# Side-chain swaps in a minibinder against a VRR-NUC domain protein

The binder covered a loop-rich surface on a VRR-NUC domain-containing protein from Bacteroidales. Prolines, threonines and nonpolar side chains filled much of this patch, which also took in a short strand and helical segments bearing charged groups.

Target sequence: MIDITNCFSDVYDSQSVDIIEIDSEKYNILKYELTFNVWKGKAIQNTFGGKTLVDVDGKASFAELAIVDYLQRNGWNARWIGTYGRPPMTPFMLTEWNDVCYKEQVHVPITDIDIHNTLVGIAKLNGNRFSGCWDVVAWKNGNILFLEAKRNKRDRIRSTQIKWLKASLAYGLKCSNFIIIQWDIK

Starting binder, 67 residues: SLKEKIAREIQKELIKIRYKLKLAVMKFFDDLGDDSEEAEEEMNEILKTLWDIFEFLMNEVEEAAKQ

The binder's first helix supplied most of the starting contacts. R8 and Q11 met target I113, while K12, I15 and K16 gathered around target T111. Further along, Y19, K22 and M26 lay against target F92, and D30 paired with target K103. From the second helix, W51 reached target M89, T90, V120 and F130, and E55 hydrogen-bonded to target H116.

All structures and binding effects here were computed from modelled interfaces, and none was measured. Each round applied one or more swaps to the baseline, the best design up to that point. Every swap was in the binder, and all residues numbered above 67 belong to the target.

## Round 1: Y19D

Y19D sharply decreased predicted affinity. The tyrosine had rested against target F92, H107 and P109 and hydrogen-bonded to H107, whereas the aspartate variant could not be placed reliably. A short, charged side chain was probably costly to bury on this largely nonpolar patch.

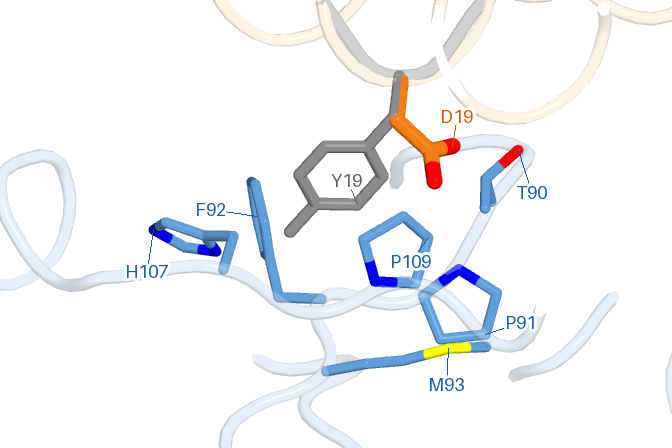
Y19D overlaid on the baseline pose near target F92, H107 and P109, with the old side chain gray, the new one orange and target residues blue. Throughout, dashed lines are the polar contacts of just the one model drawn; a bond that most other predictions lack is treated as absent in the text.

## Round 2: I15L, Y19H and L47I

With I15L, Y19H and L47I together, computed binding went down steeply, and the model found no dependable arrangement. I15 had contacted target T111 and H116, Y19 had covered the patch around P109, and L47 had only grazed M89. Altered fit on the first helix was a plausible cause, but no single swap could be blamed.

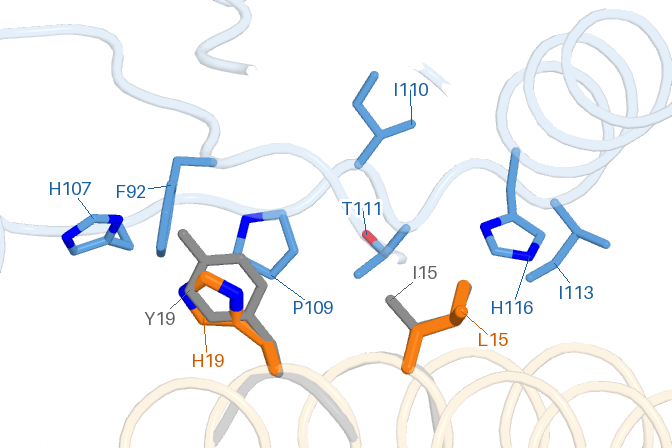
Y19H and I15L overlaid on the baseline pose near target H107, P109, T111 and H116.

## Round 3: Y19T

Y19T left predicted affinity about the same, and the baseline stayed. Threonine kept the contact with target P109 but gave up those with F92 and H107, including the hydrogen bond. An aromatic ring was therefore not essential here. Threonine's neutrality and methyl group may explain why it was tolerated where aspartate was not.

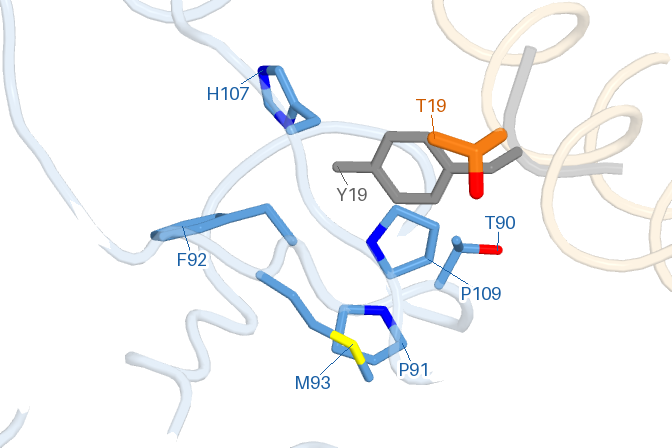
Y19T with target F92, H107 and P109.

## Round 4: R8K

After R8K, computed binding was essentially unchanged, and the swap was not kept. Lysine still lay against target I113 but lacked arginine's salt bridge to D114, which suggested that this ion pair contributed little.

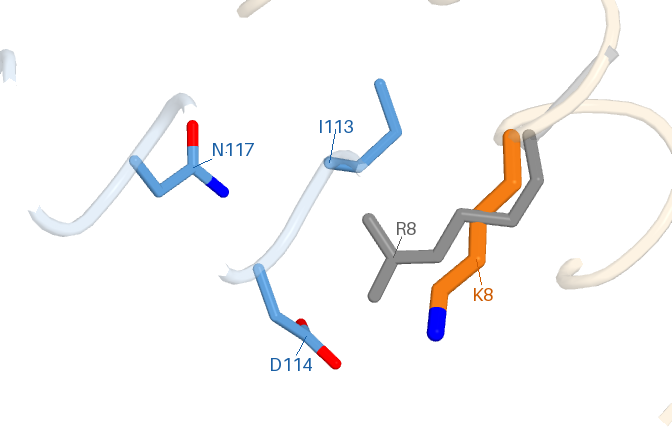
R8K with target I113, D114 and N117.

## Round 5: M43K, N44Q and F54H

The combination of M43K, N44Q and F54H held predicted affinity level and was not adopted. Residue 43 still had no stable target contact, Q44 met target R86 where N44 had brushed P87, and H54 just reached H116.

Elsewhere, binder R18 gained a hydrogen bond to T90 and E37 a salt bridge to R86. The Y19–H107 and E55–H116 hydrogen bonds and the W51–F130 contact disappeared, so gains and losses may have cancelled.

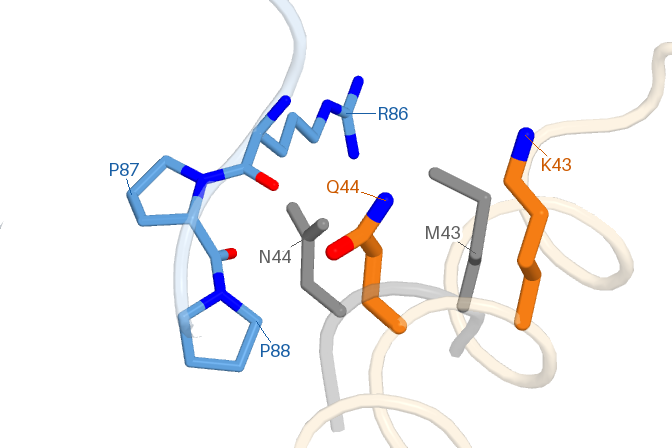
N44Q and M43K with target R86, P87 and P88.

## Round 6: Q11L, D35E and M43F

Q11L, D35E and M43F sent computed binding far down, leaving the binder's position uncertain. Only Q11 had made a steady target contact, with I113, while the loop residue D35 and the second-helix residue M43 had made none. The contacts did not explain so large a loss.

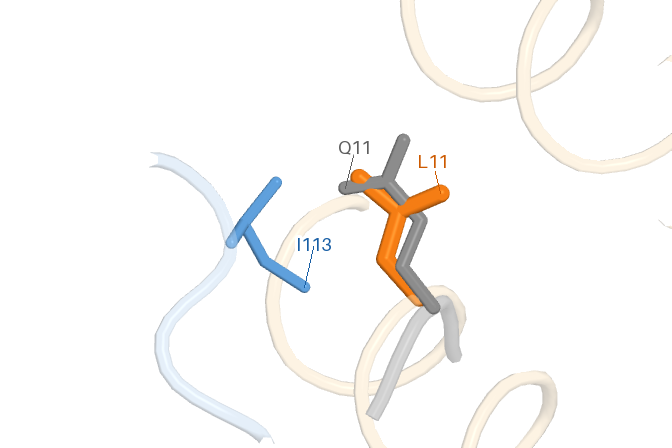
Q11L with target I113.

## Round 7: K12R

K12R made no appreciable difference to predicted affinity. Arginine preserved the positive charge and the contact with target T111 and also reached I113, while binder K48 came against P87. These additions brought no computed benefit, so lysine stayed.

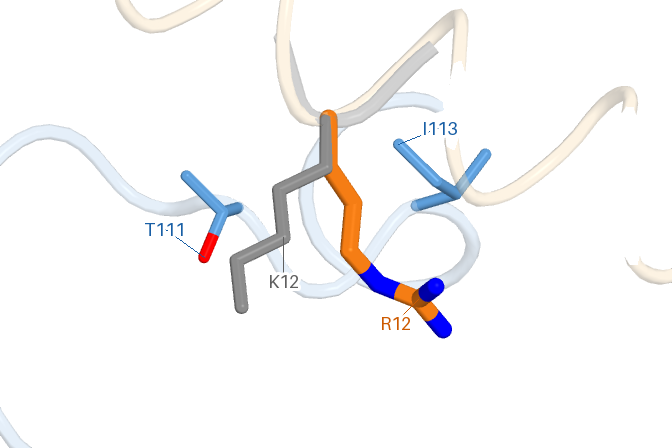
K12R with target T111 and I113.

## Round 8: F29A

With F29A, computed binding held steady. Neither side chain at this first-helix position engaged the target consistently, which fitted the neutral result. A salt bridge appeared between binder E40 and target R86, but the baseline was retained.

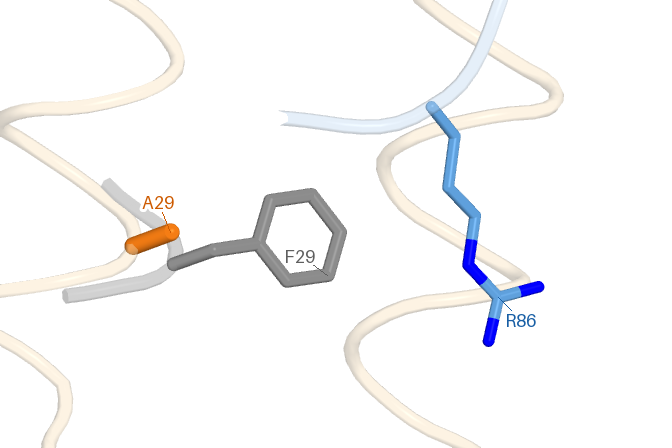
F29A with target R86.

## Round 9: I15Y

I15Y caused a large decrease in predicted affinity, and no reliable complex emerged. Isoleucine had fitted against target T111 and H116. The longer, rigid tyrosine probably crowded a space suited to a compact aliphatic group.

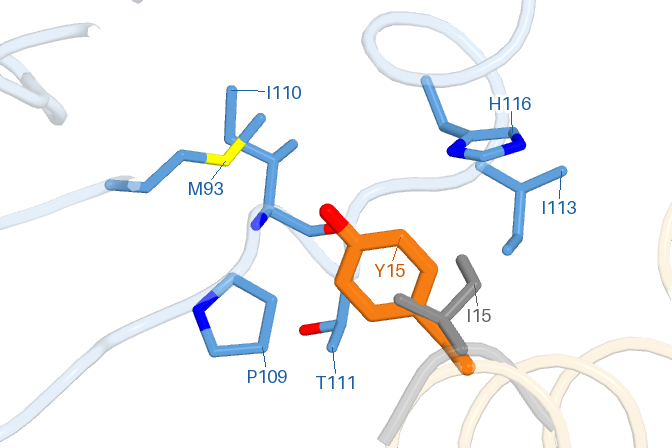
I15Y overlaid on the baseline pose near target P109, T111 and H116.

## Round 10: M26E

On swapping in M26E, computed binding went up by a wide margin, and this design became the baseline. Methionine had lain against target F92, whereas glutamate hydrogen-bonded to Y102. Binder K27 also gained contact with K103, and W51 lost its contact with T90.

The carboxylate could accept a hydrogen bond from the tyrosine hydroxyl, and nearby target R86 and K103 offered positive charge. This end of the site thus appeared to suit an acidic group better than a nonpolar one.

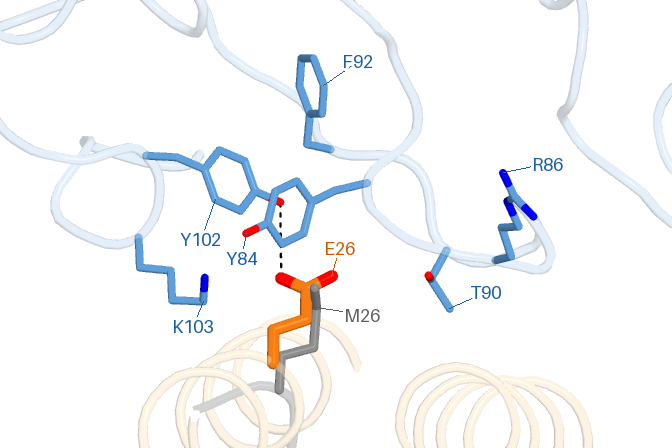
M26E with target R86, F92, Y102 and K103.

## Round 11: R18M, E40L and E62L

Combining R18M, E40L and E62L decreased predicted affinity greatly and left the binding mode unresolved. E40 had rested against target R86, while R18 and E62 had only skimmed H116 and N117, respectively. Each swap replaced a charge with a hydrophobic group beside a polar target residue. That mismatch may have mattered, though the individual effects were not separated.

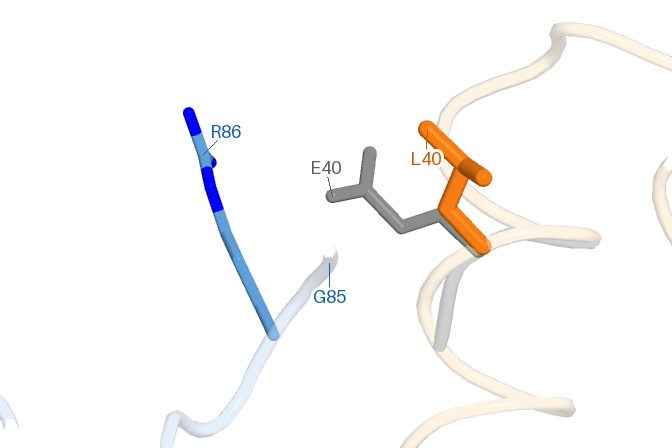
E40L overlaid on the baseline pose near target G85 and R86.

## Round 12: K22Y, E26M and M43K

Under K22Y, E26M and M43K, computed binding went down. K22 had touched target T90 and hydrogen-bonded to its backbone, whereas tyrosine lay against M89 and F92. M26 returned to F92 without the bond to Y102, and residue 43 remained unengaged.

Binder Y19 gained contact with T90 and L47 with M89, while K27 left K103. The added packing apparently failed to make up for the lost hydrogen bonds.

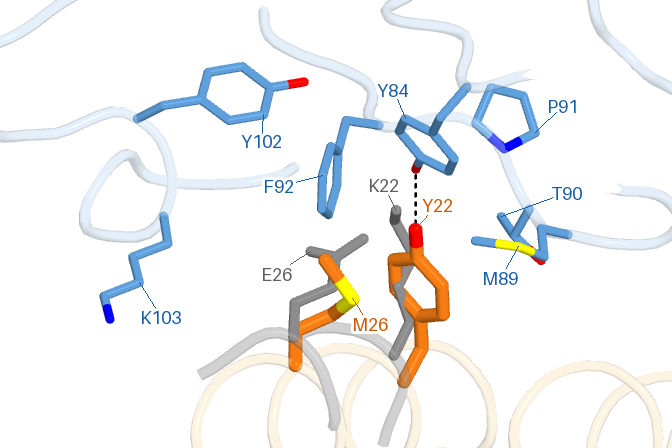
K22Y and E26M with target M89, T90, F92 and Y102.

## Round 13: M43Q, L47H and W51Y

M43Q, L47H and W51Y increased predicted affinity, and all three joined E26 in the new baseline. L47 had made only slight contact with target T90, but histidine settled against both P87 and T90. Y51 kept tryptophan's contacts with M89 and F130 while releasing V120. Q43, like methionine, had no steady partner.

A flat, polar ring seemed well suited to the proline and threonine of this loop, although the gain could be assigned only to the set.

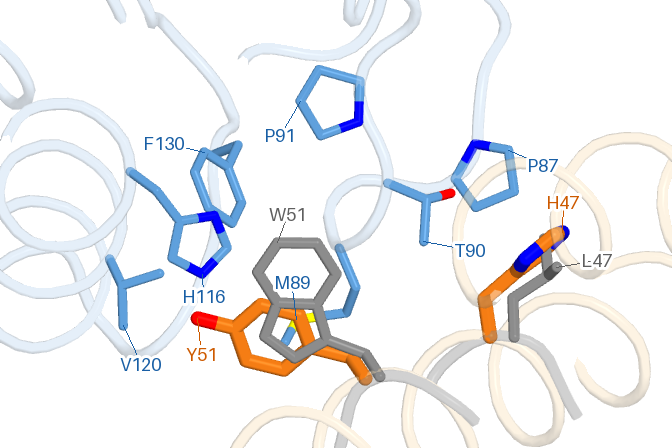
W51Y and L47H with target P87, M89, T90, V120 and F130.

## Round 14: Q11L

Q11L on its own decreased predicted affinity. Leucine touched target I113 just as glutamine had, so the greater hydrophobicity brought no new partner. Binder H47 lost T90, while D31 formed a salt bridge with K103 and E62 a hydrogen bond with N117. These distant changes hinted at a shifted binder, but the local contact did not explain the decline.

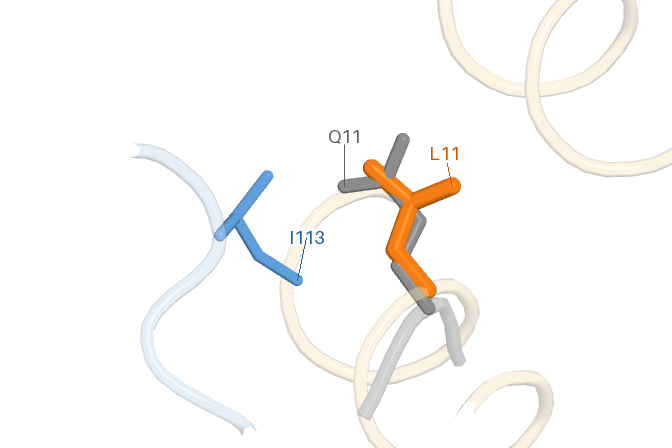
Q11L with target I113.

## Round 15: M58E

With M58E, computed binding went down markedly. Methionine had lightly brushed target I113 and H116, whereas glutamate pressed against H116 and hydrogen-bonded to it. Binder E55 lost its own bond to H116 and paired with target K124, and H47 lost both P87 and T90. The new carboxylate may have competed with E55 and drawn the second helix away from the loop.

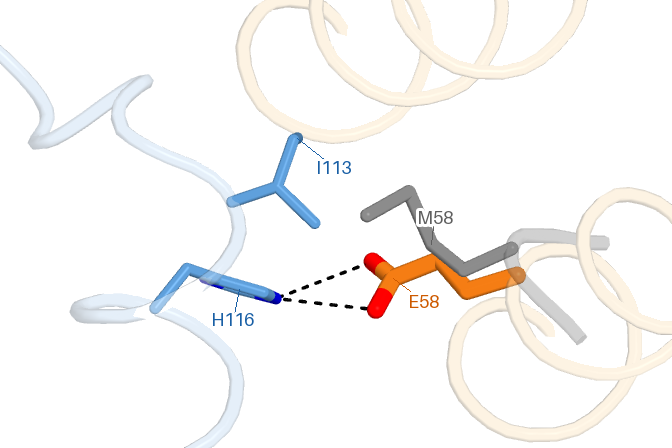
M58E with target I113 and H116.

## Round 16: K16P, Y19W and Y51L

K16P, Y19W and Y51L produced a steep decrease in predicted affinity, with no trustworthy placement of the binder. K16 had contacted target T111, and Y51 had contacted M89 and F130. In this baseline, Y19 lay against F92, M93, H107 and P109, hydrogen-bonding to H107 and the M93 backbone.

Proline tends to break helices, tryptophan adds bulk without a hydroxyl, and leucine removes an aromatic face. Any of these could have contributed.

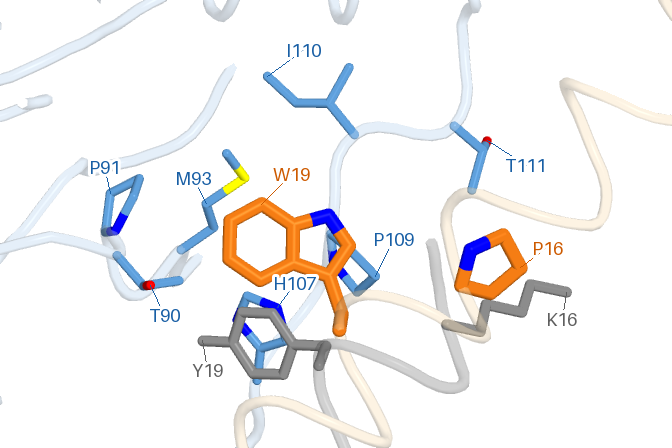
Y19W and K16P overlaid on the baseline pose near target M93, H107, P109 and T111.

## Round 17: E26F, K27W and K48Y

When E26F, K27W and K48Y were introduced, computed binding went down heavily. E26 had contacted target R86 and hydrogen-bonded to Y102, whereas phenylalanine met Y84, G85 and F92. W27 lay against Y102 and K103, and Y48 against P88, where the lysines had merely grazed K103 and M89.

Binder L23, D31 and H47 gained contacts with F92, K103 and P88, respectively. However, K22 lost its hydrogen bond to Y102, and H47 left P87 and T90. The added aromatic surface seemed a poor exchange for the polar bonds to Y102.

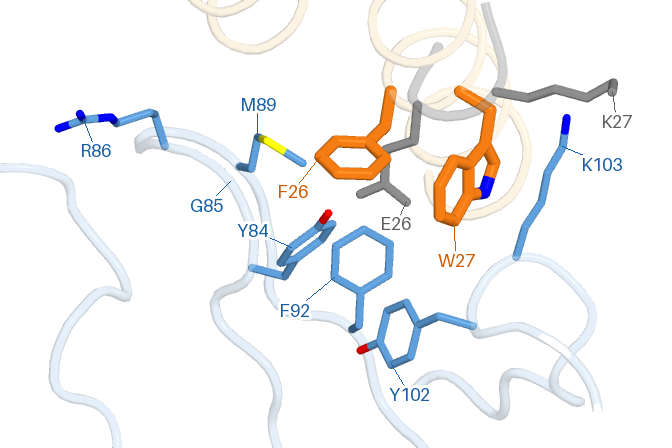
E26F and K27W with target Y84, R86, F92, Y102 and K103.

## Round 18: E26M

The single swap E26M strongly decreased predicted affinity. Methionine touched target Y84, F92 and K103 in place of R86 and Y102. Binder K22 lost its T90 side-chain contact and its bond to Y102, and Y19 lost its bond to H107. New contacts from I15 to P109 and from K22 to the P91 backbone did not compensate. This reversal isolated the value of glutamate and suggested that it also steadied neighbouring interactions.

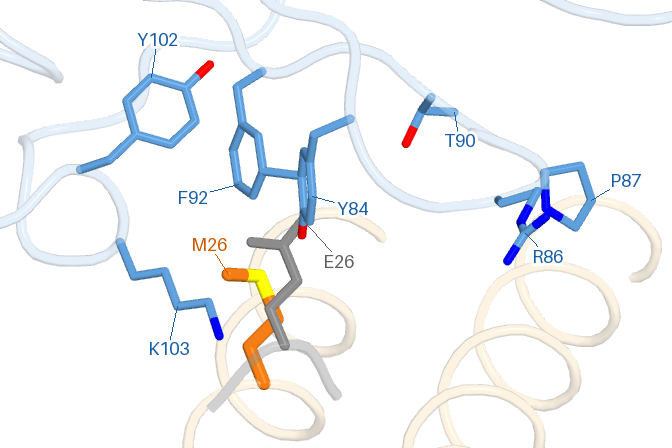
E26M with target Y84, R86, F92, Y102 and K103.

## The best design

The round 13 design was the best overall, carrying M26E, M43Q, L47H and W51Y. Its interface was modelled with confidence, and its predicted affinity was far above that of the starting binder.

Final binder: SLKEKIAREIQKELIKIRYKLKLAVEKFFDDLGDDSEEAEEEQNEIHKTLYDIFEFLMNEVEEAAKQ

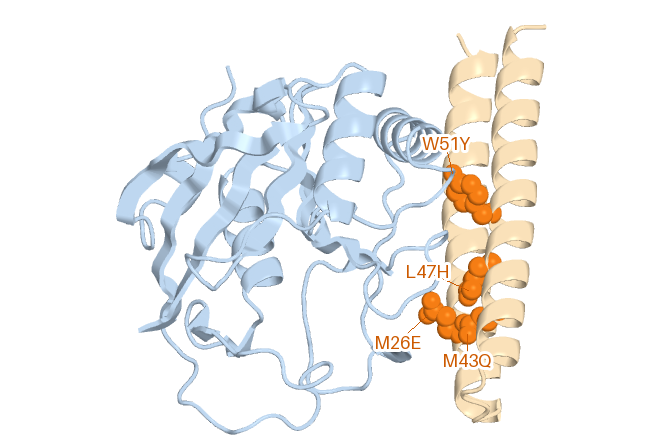
The whole final complex, with the target pale blue, the binder pale orange and side chains that differ from the start as orange spheres.

## What the predictions favored

The clearest preference was for glutamate at binder position 26, hydrogen-bonded to target Y102 and close to R86. K22 supported this region through bonds to Y102 and the T90 backbone. Along the same helix, the predictions favored compact isoleucine at 15 against T111 and H116, and glutamine over leucine at 11. Tyrosine at 19 covered F92, M93, H107 and P109, although threonine was tolerated in the starting design. Positions 8 and 12 accepted either lysine or arginine.

On the second helix, the favored arrangement had H47 against P87 and T90, Y51 against M89 and F130, and E55 bonded to H116. H47 and Y51 were supported only as a set with Q43.

The predictions argued against aspartate at 19, a bulky ring at 15, glutamate at 58 and nonpolar replacements at 26. Extra contacts were not reliably helpful, particularly when they came at the expense of the hydrogen bonds to target Y102 or the hold on the P87–T90 loop.